# Mutations in a minibinder against a tRNA methyltransferase

The target is the tRNA (Mo5U34)-methyltransferase of Rhodobacterales.

Target sequence: MAGFFDFLTALPRYQDDATSVDRLNKRHGMLIAPLRDEIAGARVLDLAAHDGRWSHAFAEAGAREVIAVEGRAELVARYAHFPDPELRQKVDLRQGDIFDALEEMVRKGETFDVVGVLGIFYHIMDHFRLLRLVTQLKPRVVIVDSEFSLRPGPTITLAKEKTEKHLNAIEQVDGQEVAVIGIPSRAATALMAEVLGYQTEWLDWDRLKGPERKNLFDYYRPERKRRGTCLLRPASP

Starting binder sequence: SDDDQVQFIGDLDISTFIALLIERKGDLFSVQVYVMDDDEDESDSKTYTLTKDEALATLEQAKAKAARRSEDSAARAKKFIS

In silico complex, binder last:
């Protein structure tokens, strides 16, 4: 059976990168497919949306509207080339800083049913501020996919990261500039969510076996850090 | 199955990693060398059929490139090849 992201192979960025499309399809099966009932009819916010690929997936899963924020203009421009105009019309991919966008949305009293935090959580320093702003939008589920520190206890491990295109909206200066980022442990993430009234459910990536793990090596790193996915949901009815 | 293969993974930077998937094929090894930017879902990979000595050399080159590496995964890969 063809995967949802197979259409990406028709786009210049992905046409010679079947490995990345395979990885994206496996991640779709873990992140989007199980949540189709919660996404159906939802207003979705996609933070650090890249070229809009996950926003496109939310739209296909039945979202009524997807607001997406990405700081890098060249990535935003790529979304116009995605297929299926009916899906594209559900997606409003905006260039901007995610914190500026979140603060404005909160100030205006906006709400979202589903918020995606996919591939950004370990590239920032203000983890609690991010989660606080997101929870003020009153989502029924927040999807967080990130590297997490394997250190025990509620810790955030500091690291240096070059200010190349890995960081949204960070201006490139001659490859010598670096930023400080934090890699939270799972316990730190759960603690921050709990303080904000949200429970944390961790997806079981270990249910994938042998060949299924191909192209997902970072989800199975044995030490220091490991990619994972959690769902944050309001703690009480 | 895990009995038929072993993995090495080492960090090149915070969001980029190198990985080897090593499978025994009789007296030779199938070694996929994989470099990925995990947030961009962007990769470069090639698969080689290598002798034992070539597979060990490839592992040492990957270890040398990694800014951080899994000592456990490197040791397991070396033992698997040897």

All structures and binding effects described here are model predictions, and experiments might show something different.

## 1. D72H

Upon the mutation D72H, the complex is predicted to form about as readily as before. In the binder's second helix, D72 only grazes target P222. Histidine rests against that proline and makes a backbone hydrogen bond to target E223, but binder S70 loses its own contact with P222. Gain and loss may cancel, and the starting design stays.

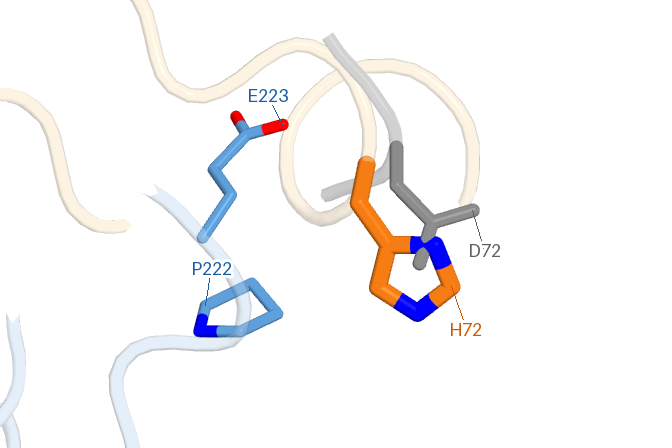
D72H beside target P222 and E223, with the old side chain gray, the new one orange and the target's residues blue. These views use one predicted model apiece and draw its polar contacts as dashes; the text goes by what most predictions agree on, which may be fewer bonds.

## 2. D41K

This candidate carries D41K and is predicted to underperform the starting design. On binder strand 4, D41 forms salt bridges with target R23, R27 and R53, while its backbone hydrogen-bonds to target R13 and S20. The lysine variant cannot be placed reliably on the target. A positive charge among these arginines probably turns attraction into repulsion, and D41 is kept.

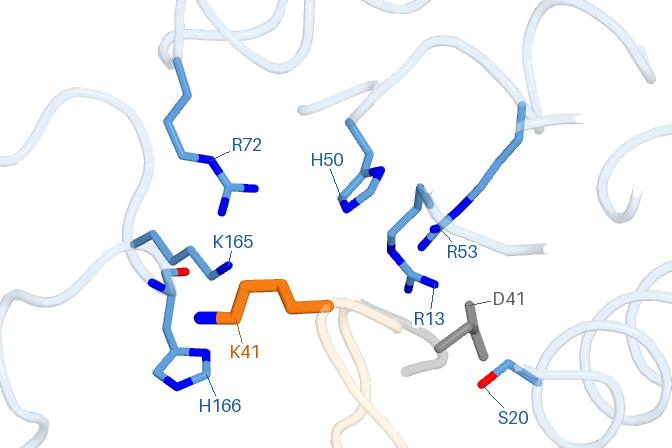
D41K laid onto the earlier design's pose, near target R13, S20, H50, R53 and R72.

## 3. S43L

Consider S43L, further along strand 4. Relative to the starting design, the predicted affinity is lowered. Binder S43 hydrogen-bonds to target D17 and S20 through both side chain and backbone, and lies against target T19. Leucine yields no dependable bound arrangement, plausibly because it lacks the hydroxyl and is too bulky for this polar site. The serine remains.

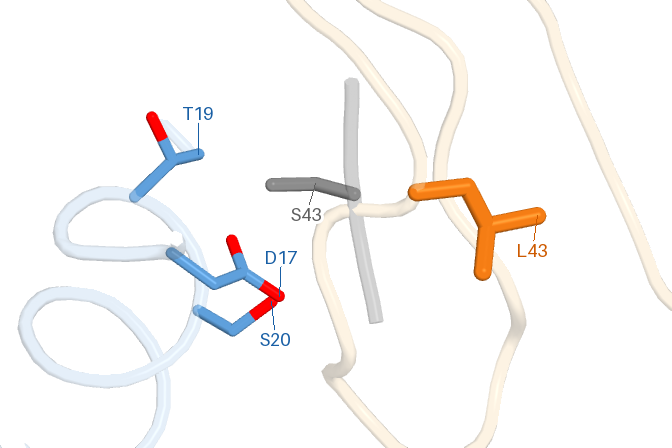
S43L superimposed on the earlier design's pose, with target D17, T19 and S20.

## 4. L21W

With L21W, predicted binding comes out far stronger than for the starting design. From binder strand 2, leucine reaches only target F217. Tryptophan keeps that contact and extends across target G210, P211, R213 and K214, while binder Q7 gains a hydrogen bond to the F217 backbone. The broad indole ring likely buries surface that leucine leaves exposed. Although binder S70 loses its packing against target P222, this candidate becomes the best design so far.

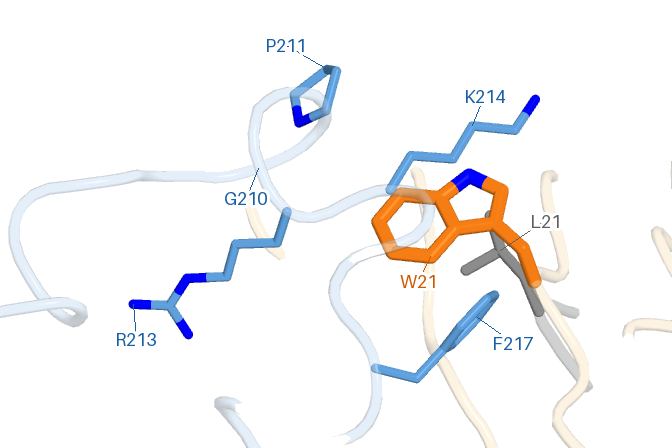
L21W with target G210, P211, R213, K214 and F217.

## 5. I14V

The loop mutation I14V renders the modelled binder about as sticky as the best design so far. Isoleucine lies against target A159, E161, I181 and I183. The shorter valine gives up I183, retains the others and adds a backbone hydrogen bond to target K225. This patch appears to accept either branched side chain, and I14 is retained.

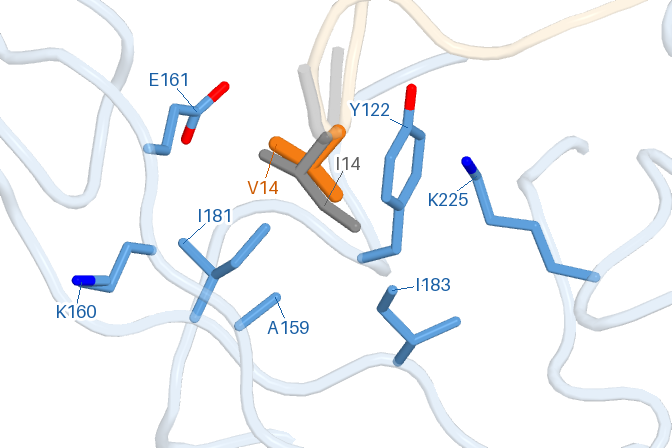
I14V among target residues including A159, E161, I181, I183 and K225.

## 6. S70Y

It seems from the prediction that S70Y, placed in the best design so far, is unfavorable to binding. The binder's loop serine hardly reaches target E223, whereas tyrosine spreads over target R221, P222, E223 and R224. Meanwhile, binder D72 loses contact with P222. The ring may displace its neighbor, though the contacts do not clearly explain the decline. S70 stays.

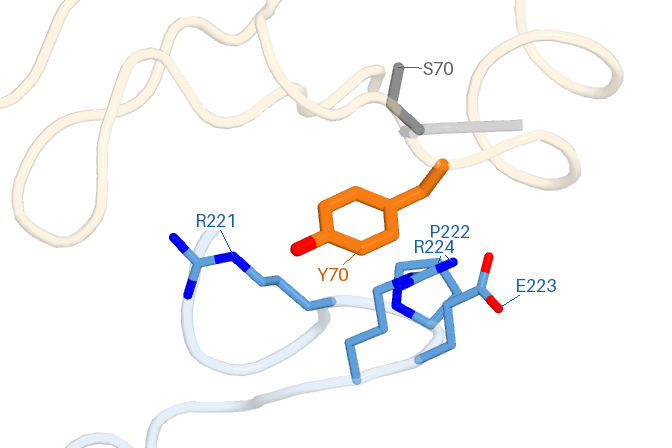
S70Y against target R221, P222, E223 and R224.

## 7. D72I

Upon the mutation D72I, the complex is expected to form more readily. In the best design so far, binder D72 touches target P222 and E223, bringing its negative charge close to that of E223. Isoleucine preserves the packing and the backbone hydrogen bond to E223 without that repulsion. Hydrogen bonds also appear from binder D2 to the backbone of target G210, and from the binder's I14 backbone to target K225.

Histidine also removed the charge, to little effect, but it was tried before L21W, when the close approach of like charges was absent. The benefit may therefore depend on that setting, on isoleucine's nonpolar surface, or on both. D72I is carried forward with L21W.

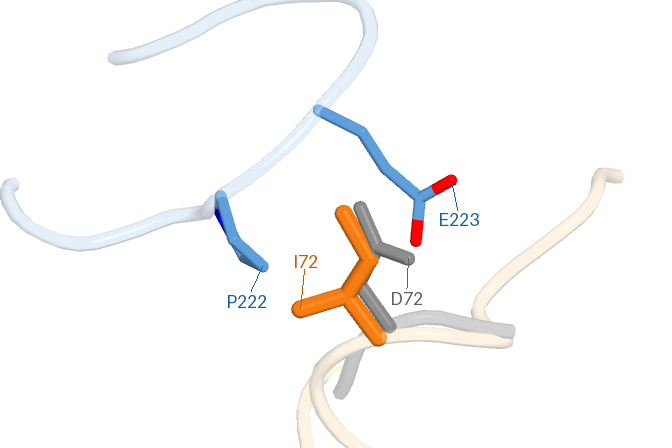
D72I next to target P222 and E223.

## 8. I9V

Here the binder carries I9V, and its predicted binding falls short of the best design so far. On strand 1, I9 spans target F217, D218 and R221, while valine reaches only R221. The same trimming was tolerated at binder position 14, but here the extra carbon seems necessary to reach F217 and D218. I9 is kept.

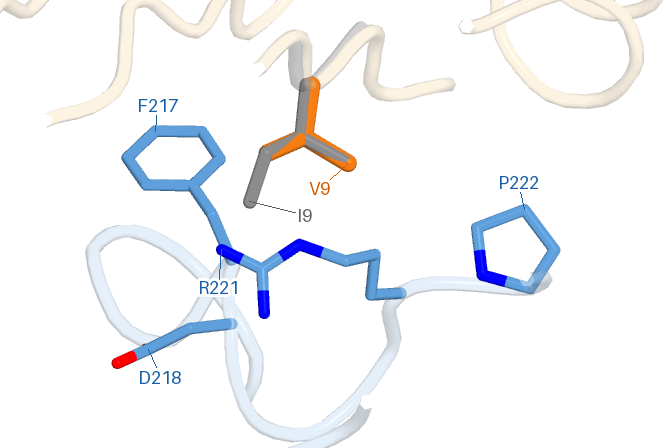
I9V with target F217, D218, R221 and P222.

## 9. R68E

Consider R68E, in the loop before the binder's second helix. Computed affinity is neither appreciably raised nor lowered. Arginine lies against target R224, and glutamate replaces that packing with a salt bridge, while the binder's I14 backbone loses its hydrogen bond to target K225. The new charge pair may only repay what is lost, so an added salt bridge need not be a gain. R68 remains.

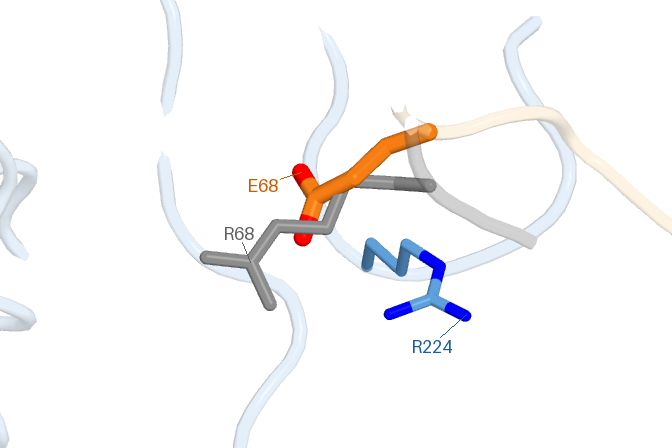
R68E beside target R224.

## 10. D11K

With D11K, modelled binding comes out weaker than for the best design so far. From binder strand 1, D11 forms salt bridges with target R221, R224 and K225. Lysine finds no lasting partner, and nearby binder I14 slips off target A159, I181 and I183 while picking up K160. Repulsion from the basic cluster probably shifts the adjoining loop. The aspartate stays.

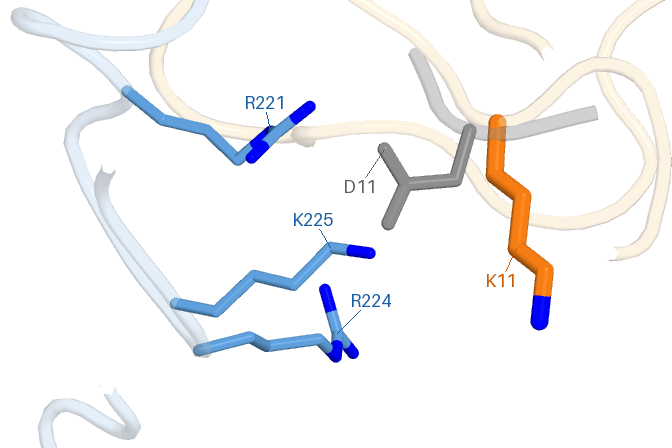
D11K near target R221, R224 and K225.

## 11. A19S

In the prediction, A19S renders the binder less sticky toward the target. Both alanine and serine at this strand 2 position touch target F217, although the variant loses the hydrogen bond between the binder's I14 backbone and target K225. The local contacts reveal little, but partly burying a hydroxyl against a phenyl ring may cost favorable interactions with water. A19 is retained.

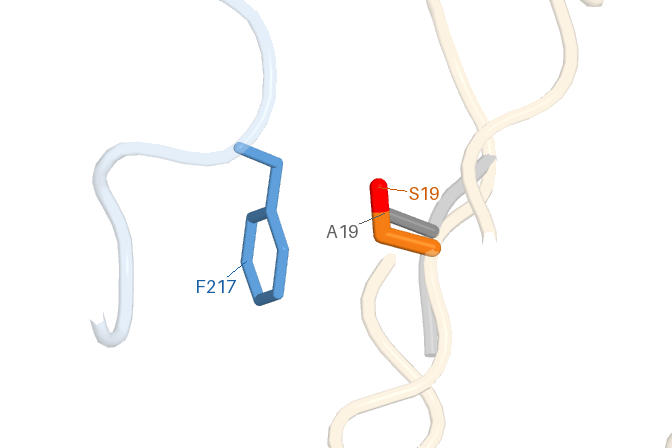
A19S against target F217.

## 12. W21D

It seems that W21D, placed in the best design so far, is unfavorable to predicted binding. Tryptophan covers target G210, P211, R213, K214 and F217, whereas aspartate merely brushes K214. Binder F17 and A19 also lose contact with target F217, and binder Q7 loses its hydrogen bond to that residue's backbone. Together with the leucine comparison, this suggests that a large nonpolar surface here supports the whole patch. W21 stays.

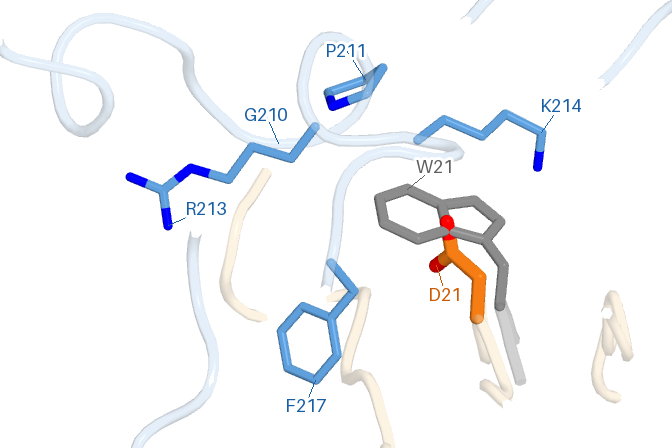
W21D with target G210, P211, R213, K214 and F217.

## 13. S15A

Upon the mutation S15A, the modelled complex forms about as readily as before. The binder's loop serine hydrogen-bonds to target E161, which alanine scarcely touches. Elsewhere, binder D37 gains a salt bridge with target K165. Either the hydrogen bond is worth little or the new pair offsets its loss. The mutation is not carried forward.

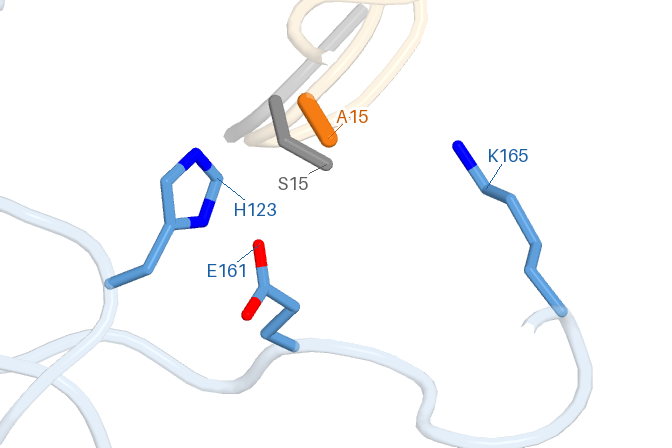
S15A near target H123, E161 and K165.

## 14. Q5I

This candidate carries Q5I and is predicted to underperform the best design so far by a wide margin. On binder strand 1, glutamine rests on target G210, while isoleucine meets target P211 instead. Binder D2 loses its hydrogen bond to G210, and binder Q7 loses both its packing and its hydrogen bond with target F217. Binder D39 also comes near the like charge of target E161. Branching close to the backbone may unseat this end of the strand. Q5 is kept.

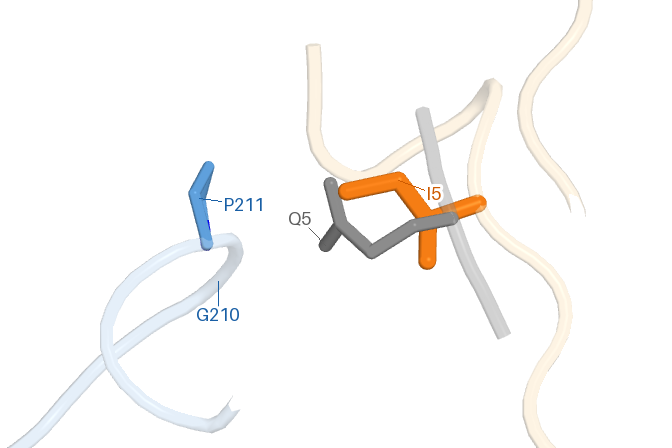
Q5I beside target G210 and P211.

## 15. Y34V

Consider Y34V, on binder strand 3. Relative to the best design so far, the predicted affinity is raised. Tyrosine touches target T19 and F217; valine keeps only F217, and binder S45 also stops packing against T19. In exchange, binder I14 reaches target Y122, and the backbones of binder D39 and E42 hydrogen-bond to target R53 and S20, respectively. The smaller side chain may let the neighboring loop and strand settle closer. Y34V is carried forward.

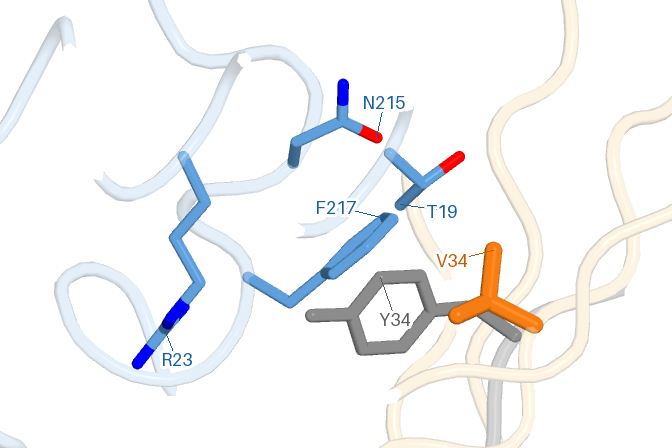
Y34V with target T19, R23, N215 and F217.

## The resulting design

The best design overall combines L21W, Y34V and D72I, and is predicted to bind far better than the starting design.

Final binder sequence: SDDDQVQFIGDLDISTFIALWIERKGDLFSVQVVVMDDDEDESDSKTYTLTKDEALATLEQAKAKAARRSEISAARAKKFIS

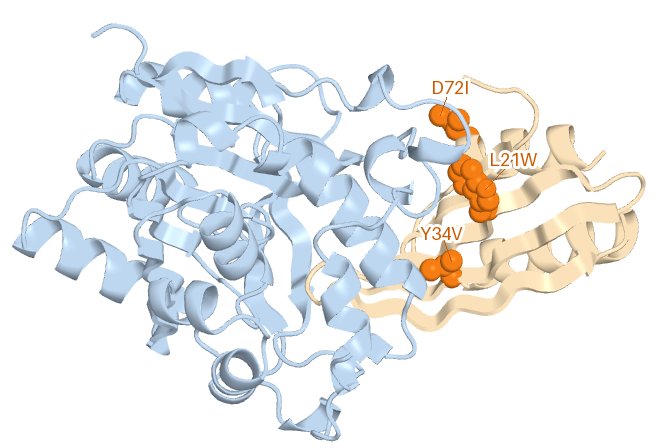
The whole final complex, with the target pale blue, the binder pale orange and the side chains from L21W, Y34V and D72I as orange spheres.

## What this target wants from a binder

The predictions favor a nonpolar surface around target F217, built from binder I9, F17, A19, W21 and V34. Size preferences are local: tryptophan suits position 21, isoleucine does better than valine at 9, and valine does better than tyrosine at 34. At the edge of this patch, glutamine is preferred to isoleucine at binder position 5, and binder Q7 hydrogen-bonds to the target backbone.

They also favor acidic side chains facing the target's basic clusters, with binder D11 against R221, R224 and K225, and binder D41 against R23, R27 and R53. A small hydrogen-bonding serine suits binder position 43, and a nonpolar isoleucine suits position 72 beside target P222 and E223. Binder positions 14, 15 and 68 tolerate the mutations tried.

The changes to avoid in the binder, according to these predictions, are positive charge at 11 or 41, small polar side chains at 19 or 21, a beta-branched residue at 5, a shorter side chain at 9, and added bulk at 43 or 70.